The target is an anti-sigma factor antagonist from Pseudonocardia.

Target sequence: MIPLPGSTPAQPSRDDGEPAGQHAALPGGLKLSFSSPRSDLTVLSVSGEIDTLTAPHLGAALDDLLERADRQIAIDLEGVTFLASSGLGALIHTARQAARDDRRLFVVATSRAVLRPLEVTGSAQLFTVVGDRAGIPGP

Starting nanobody, numbered sequentially along the chain: QVQLVESGGGLVQPGGSLRLSCAASRSLSSFLNMGWYRQAPGKERESVASHLSNGYTYYADSVKGRFTISRDNAKNTVYLQMNSLKPEDTAVYYCTTVRKGTLTQSWGQGTQVTVSS

A model of the two together, with the target as the first chain:
């Protein structure tokens, strides 16, 4: 049980499987967590920098998000401090897959680090962007 | 609850090879990420290699070309093949997993690798 710098070390899990709100410890400082604010909605929360090194880890989590049976899924990007083209590509792929599956996908984003890449590339139309989780409509 | 049991550590001469194993108590398909971290005395724990559910593999620059991560789904086991070992690879190596859905991270107890001239 040796702590990682700049993060709270995860203790070895040995019991209930109940998440304590912990982030996955991933290379590059990327932090990911799932939550279900209500029974019909799963949210993937993302924090850190999304670049060529970290984008594959985000992509794996997005694939996991898409495998859920929930009618509504969301990506909360409020903790993202940098979004490179590789990360935008992962998001676009997820949006296209959700559309093919007739799934409702929402993106929570207010920061320039996220909104500007979406606007500059013309990708904003692929997402239903909301200012906070309360903006995600009921089913 | 995920249990991870590492094995395969030991003492080896520079240039030698070791294969670490990590047996998981759950199917490997239940993990988003399986990987290896290491920590040398007085140093920060660092990521060594990771195998993601989407097929992507990650290697730290210091081990690229020398280490290979792999898995055997039938045995629920993740491997780290370490070739061309150097004294700076001396560390305790920890297996770690991130579970799908909850993103709960689990750690093994660690296995010592010592590369001595």
């Amino acid at each position: 049980m040796i702590p990682l710098p700049g993060s709270t070390p995860a203790q070895p899990s040995r019991d209930d499987g109940e998440p304590a709100g912990q982030h996955a410890a991933l290379p590059g400082g990327l932090k990911l967590s799932f939550s279900s604010p209500r029974s019909d909605l799963t949210v993937l929360s993302v924090s850190g920098e999304i670049d060529t090194l970290t984008a594959p880890h985000l992509g794996a989590a997005l694939d996991d998000l898409l495998e859920r049976a929930d009618r509504q899924i969301a990506i909360d990007l409020e903790g993202v401090t940098f979004l490179a083209s590789s990360g935008l590509g992962a998001l676009i792929h997820t949006a296209r897959q959700a559309a093919r599956d007739d799934r409702r996908l929402f993106v929570v984003a207010t920061s320039r680090a996220v909104l500007r890449p979406l606007e500059v590339t013309g990708s904003a139309q692929l997402f239903t962007v909301v200012g906070d989780r309360a903006g995600i409509p009921g089913p | 609850q995920v249990q991870l049991v590492e094995s395969g550590g030991g003492l080896v001469q520079p240039g030698g090879s070791l294969r670490l194993s990590c047996a998981a108590s759950r199917s490997l398909s239940s993990f988003l990420n399986m990987g290896w971290y290491r920590q040398a005395p007085g140093k920060e724990r660092e990521s060594v290699a990771s195998h993601l559910s989407n097929g992507y593999t990650y290697y730290a620059d210091s081990v690229k070309g020398r280490f290979t991560i792999s898995r055997d789904n039938a045995k629920n086991t993740v491997y780290l093949q370490m070739n061309s070992l150097k004294p700076e690879d001396t560390a305790v190596y920890y297996c770690t997993t991130v579970r799908k859905g909850t993103l709960t991270q689990s750690w093994g107890q660690g296995t010592q690798v010592t590369v001595s001239s």

Every effect on binding described here comes from a model that predicts structures, and neither the structures nor the outcomes have been measured in a laboratory.

Round 1 makes Q105W in the binder's CDR3, which is predicted to weaken the association relative to the starting design, our baseline. Q105 hydrogen-bonds to the backbone of A25 on a target strand, whereas the tryptophan variant has no reliable pose. A bulky, rigid indole probably cannot reproduce the glutamine's bond, and Q105 stays.

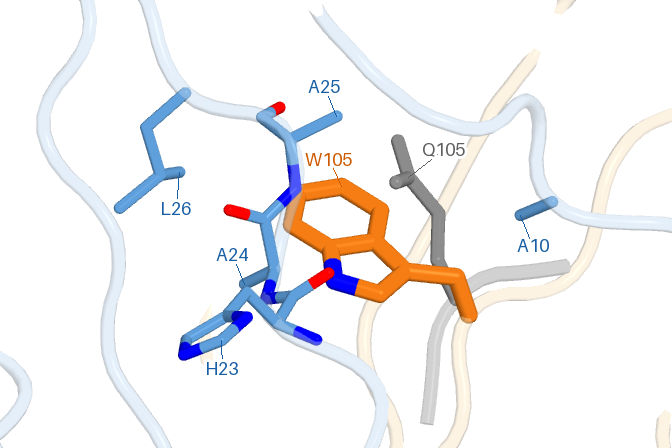
Q105W overlaid on the baseline pose near target A24, A25 and L26, with the old side chain in gray, the new one in orange and target residues in blue. Throughout, dashed lines are the polar contacts of just the one model drawn; the description keeps to bonds found in a majority of the models.

With L103Y in CDR3, predicted binding falls in round 2. The leucine rests against the target strand at L32, S33 and F34, but with tyrosine the model cannot place the binder with confidence. This largely hydrophobic patch may not accommodate a larger ring with a polar tip.

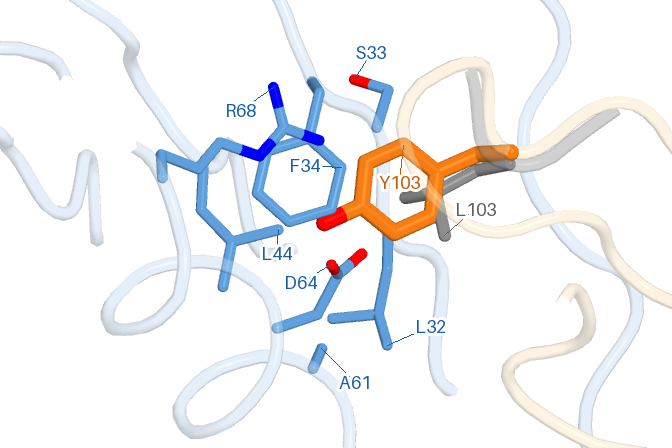
L103Y overlaid on the baseline pose beside target L32, S33 and F34.

Round 3 tries N54L in CDR2, and the predicted call is worse. N54 hydrogen-bonds to the backbone of target P56 and touches A60, both in a helix. Leucine is similar in size but has no polar group to make that bond, which may be why no convincing pose emerges.

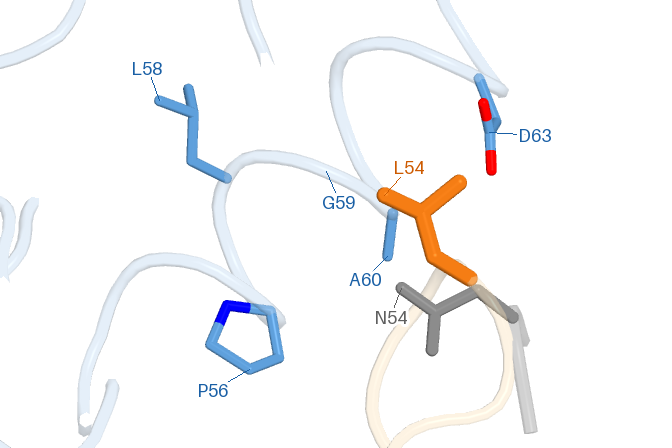
N54L on the baseline pose, with target P56, G59 and A60.

Relative to the baseline, N54Y in round 4 also weakens the modelled association. The contacts with target P56 and A60 give way to an uncertain placement. Tyrosine can donate a hydrogen bond, but its hydroxyl probably lies too far out to stand in for the short amide.

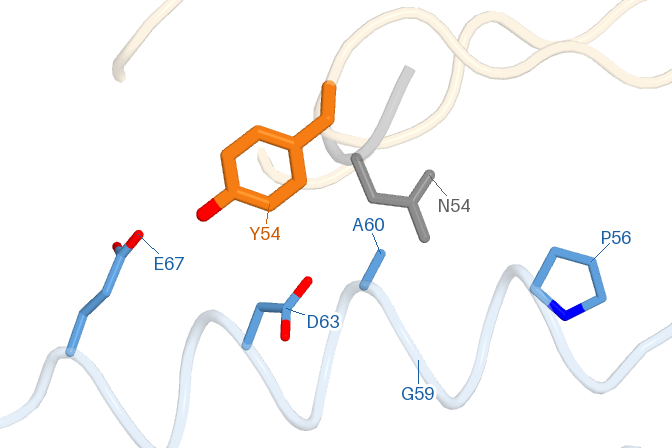
N54Y on the baseline pose, near target P56, A60 and D63.

With N54V in place, computed binding drops in round 5, again without a dependable pose. Valine is compact, so excess bulk is an unlikely common explanation. What leucine, tyrosine and valine all lack is the amide that reaches the target backbone at P56.

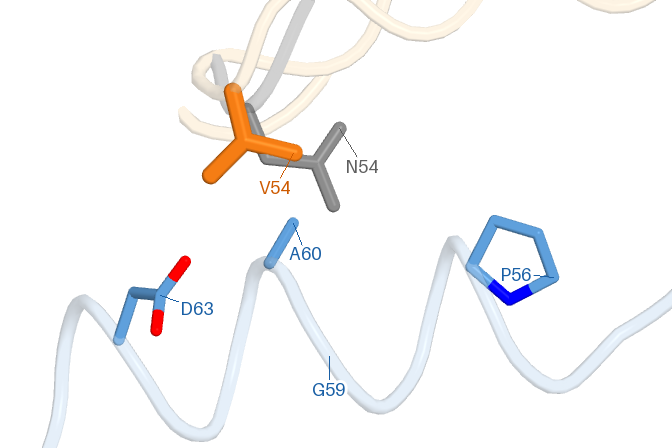
N54V superimposed on the baseline pose beside target P56, G59 and A60.

Round 6 brings L52F in CDR2, and the prediction is worse. The leucine lies against H57 of the target helix, while the phenylalanine variant finds no trustworthy arrangement. An aromatic ring can stack with histidine in principle, but the space here may be too tight.

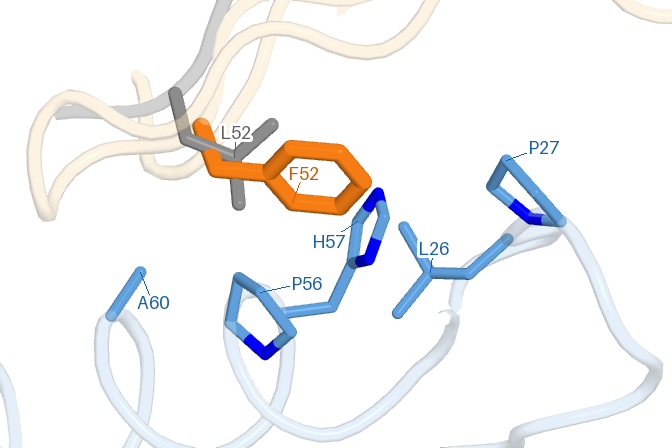
L52F on the baseline pose, among target L26, P27 and H57.

In round 7, L103M loosens the predicted association compared with the baseline. Methionine keeps the hydrophobic character, yet the fit against target L32, S33 and F34 becomes uncertain. Together with the tyrosine result, this suggests that leucine's branched shape matters as well as its greasiness.

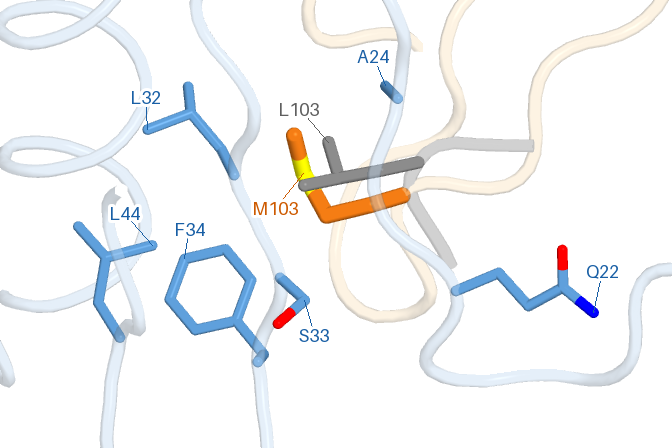
L103M beside target L32, S33, F34 and L44.

With S106N in CDR3, expected binding declines in round 8. The serine has no consistent contact with the target, but the asparagine variant still lacks a reliable pose. The contacts do not explain this result.

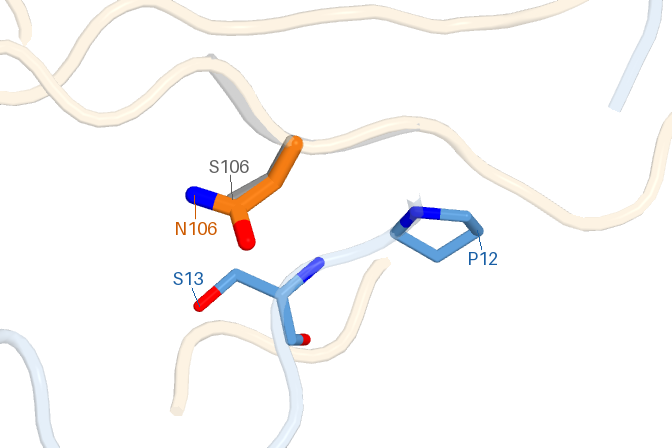
S106N overlaid on the baseline pose near target P12 and S13.

Round 9 tests L32M in the binder's CDR1, and the modelled verdict is worse. Binder L32 covers the helical target residues A60 and A61, and with methionine the placement is doubtful. A more flexible chain may sit less snugly on those small alanines. The starting design remains the baseline.

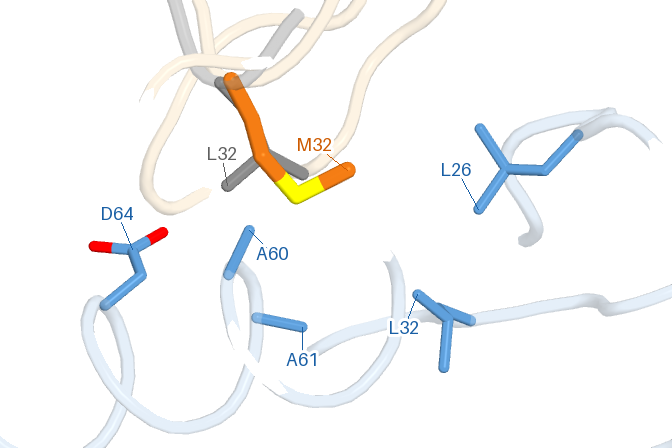
Binder mutation L32M with target A60, A61 and D64.

Against that baseline, L52V in round 10 greatly strengthens the predicted association. Valine touches target H57 just as leucine does, but the binder settles into a different position. Binder N33 now meets target L26, framework S47 meets target P27, and S50 in CDR2 hydrogen-bonds to target H57. In exchange, binder N54 leaves target A60 and binder K100 leaves target D64.

Since phenylalanine does worse here and valine much better, a reasonable inference is that a shorter side chain lets its neighbors approach the target. The mutated residue keeps the same partner, and the new contacts all appear elsewhere. L52V is carried forward into the baseline.

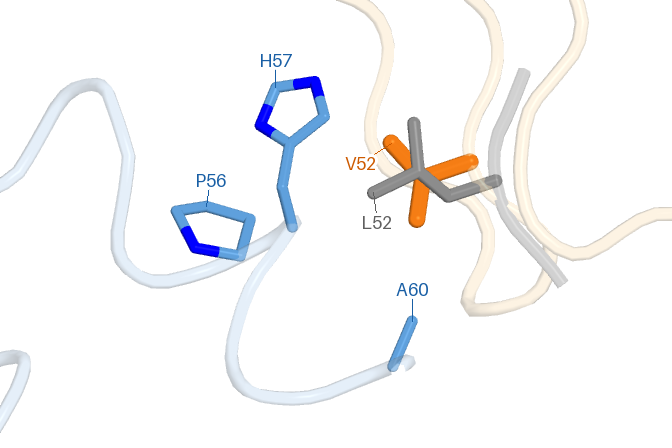
L52V beside target P56, H57 and A60.

With T102G added in CDR3, predicted binding falls sharply in round 11. The threonine only grazes target F34, yet the glycine variant cannot be placed reliably. So slight a contact hardly accounts for the loss. Glycine may instead make the loop too flexible to hold neighboring L103 in position.

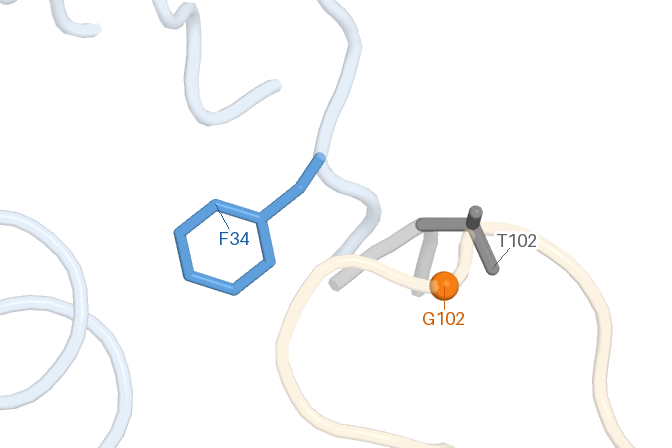
T102G next to target F34.

Round 12 makes V98I in CDR3, and the computed call is worse. Valine contacts target A24, while isoleucine reaches both A24 and L26 as the pose shifts. The extra carbon may nudge the binder out of a better fit, so an added contact need not mean a better design. V98 stays.

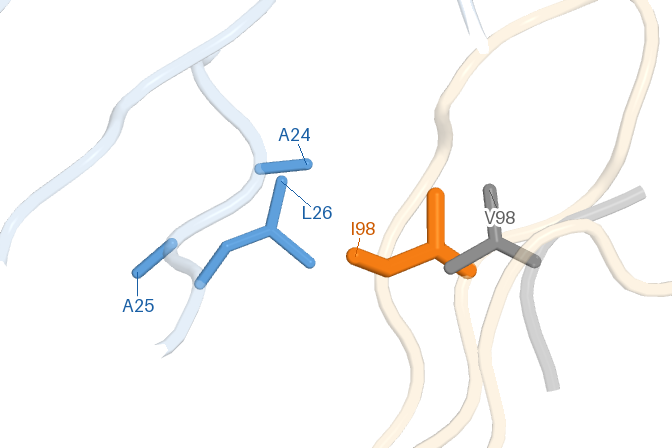
V98I alongside target A24, A25 and L26.

Round 13 repeats N54V, now on the L52V baseline, and it greatly weakens the modelled association. Here N54 no longer touches target A60 but still bonds to the backbone of P56, and valine again leaves the pose unresolved. This supports the idea that the hydrogen bond is asparagine's main contribution.

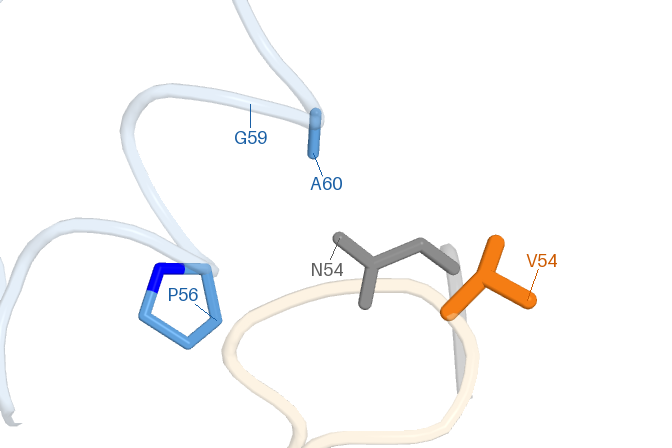
N54V overlaid on the L52V design's pose, near target P56, G59 and A60.

With L103V in place, computed binding drops steeply in round 14. Leucine's packing across target L32, S33 and F34 is replaced by no clear binding mode. Valine may be too short, as tyrosine may be too large and methionine too flexible. The trimming that helps at binder position 52 does not transfer here.

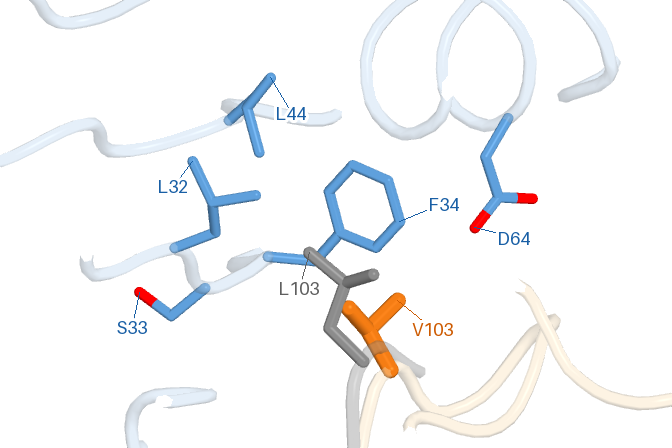
L103V on the baseline pose, facing target L32, S33 and F34.

Round 15 tries N33V in CDR1, and the predicted call is better. Asparagine touches target L26, whereas valine lies against both L26 and H57. The pose adjusts, and framework R45 picks up a contact with L4 in a target loop. A nonpolar side chain plausibly suits the target leucine better than an amide, which must give up water to be buried. N33V joins L52V in the baseline.

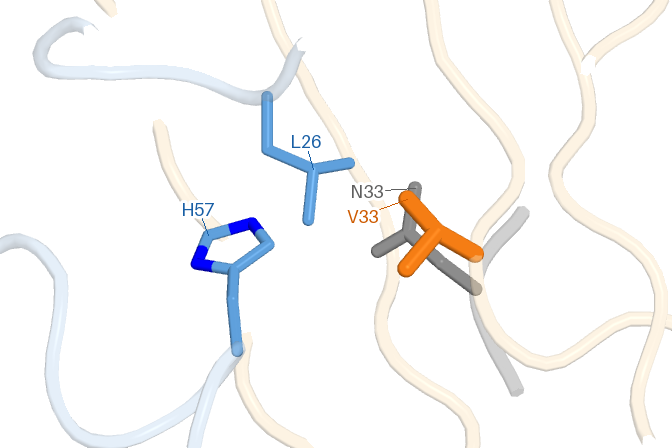
N33V with target L26 and H57.

Relative to this new baseline, Y56V in CDR2 weakens the expected association in round 16. The tyrosine spans target P56 and H57, but valine reaches only P56. The broad ring seems to cover a stretch of helix that a small side chain cannot, so Y56 is kept.

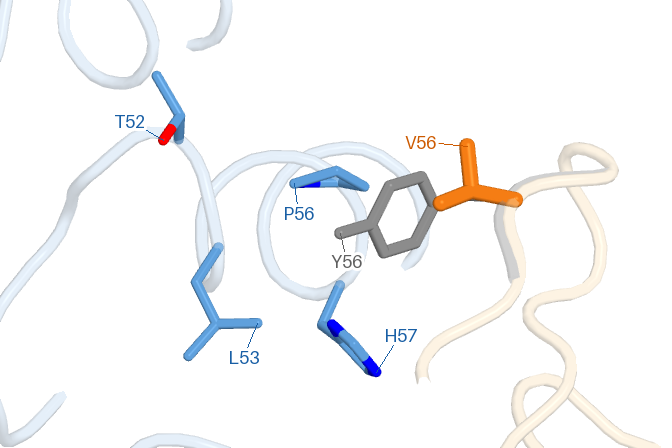
Y56V near target L53, P56 and H57.

With Q105D in place, predicted binding falls a long way in round 17. In the baseline, the glutamine rests on target A24 and bonds to the backbone of A25. Aspartate merely brushes target R14, H23 and A24, and the binder moves. Binder Y37 gains a hydrogen bond to the backbone of target A24 and packing against A25, while the backbone of binder L103 bonds to target H23. However, binder R45, S47 and S50 lose their respective contacts with target L4, P27 and H57.

Aspartate is shorter, charged and unable to donate a side-chain hydrogen bond. Read alongside Q105W, this suggests that the site needs both glutamine's reach and its neutral amide. The mutation is dropped.

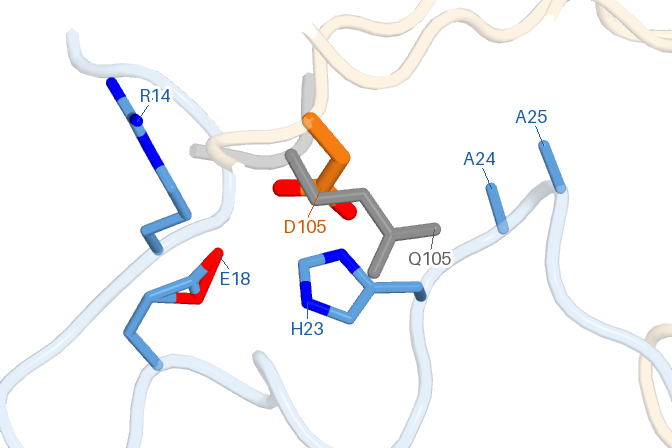
Q105D among target R14, H23, A24 and A25.

Round 18 makes G101L in CDR3, and the modelled verdict is worse. Leucine preserves the hydrogen bonds from this position's backbone to target D64 and R68, but the pose shifts and binder R45 loses target L4. Glycine may allow a loop shape that a side chain disturbs, even when the local bonds survive. G101 stays.

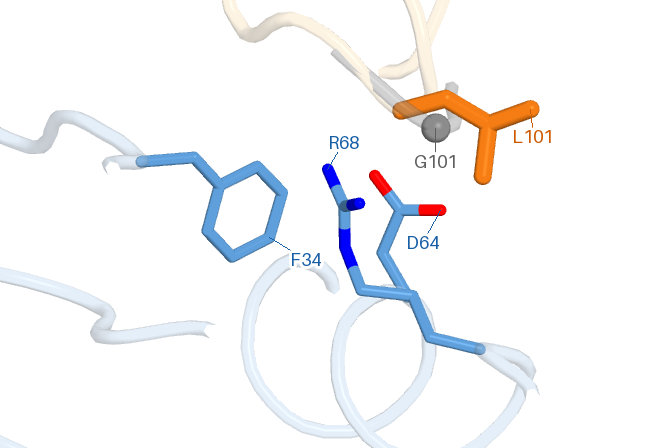
G101L with target F34, D64 and R68.

The best design overall carries L52V and N33V. It is predicted to bind far better than the starting nanobody, and its interface is modelled with confidence.

Final sequence: QVQLVESGGGLVQPGGSLRLSCAASRSLSSFLVMGWYRQAPGKERESVASHVSNGYTYYADSVKGRFTISRDNAKNTVYLQMNSLKPEDTAVYYCTTVRKGTLTQSWGQGTQVTVSS

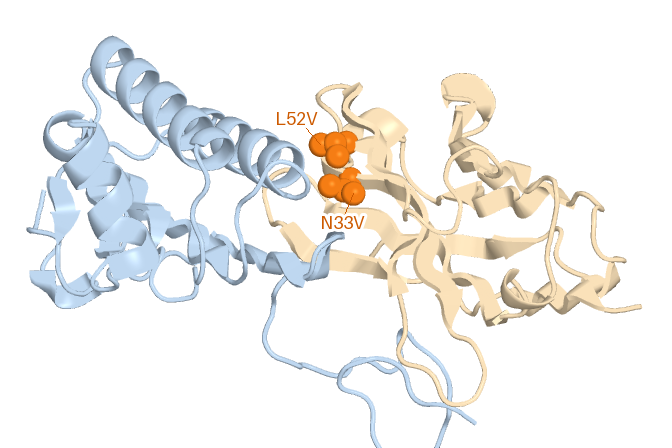
The whole final complex, with the target in pale blue, the binder in pale orange and the side chains of V33 and V52 as orange spheres.

Around target L26 and H57, the predictions favor small hydrophobic side chains, with valine at binder positions 33 and 52 and S50 hydrogen-bonding to the histidine. Along the target helix, they favor binder L32 over A60 and A61, the ring of binder Y56 over P56 and H57, and the amide of binder N54 at the P56 backbone. On the target strands, CDR3 does best with V98 against A24, Q105 bonding to the A25 backbone, and L103 fitted to L32, S33 and F34. Binder G101 offers its backbone to target D64 and R68. Binder Y37, R45, S47 and Y58 complete the interface, although they, like S50, are not tested by mutation.

The predictions argue against replacing the amides at binder positions 54 and 105, adding bulk at 52, 98 or 101, shrinking 56, or swapping the leucines at 32 and 103. They also disfavor T102G and S106N, where the original residues make little or no contact. In these models, the target prefers closely sized hydrophobic side chains, with neutral amides placed where its backbone is available for hydrogen bonding.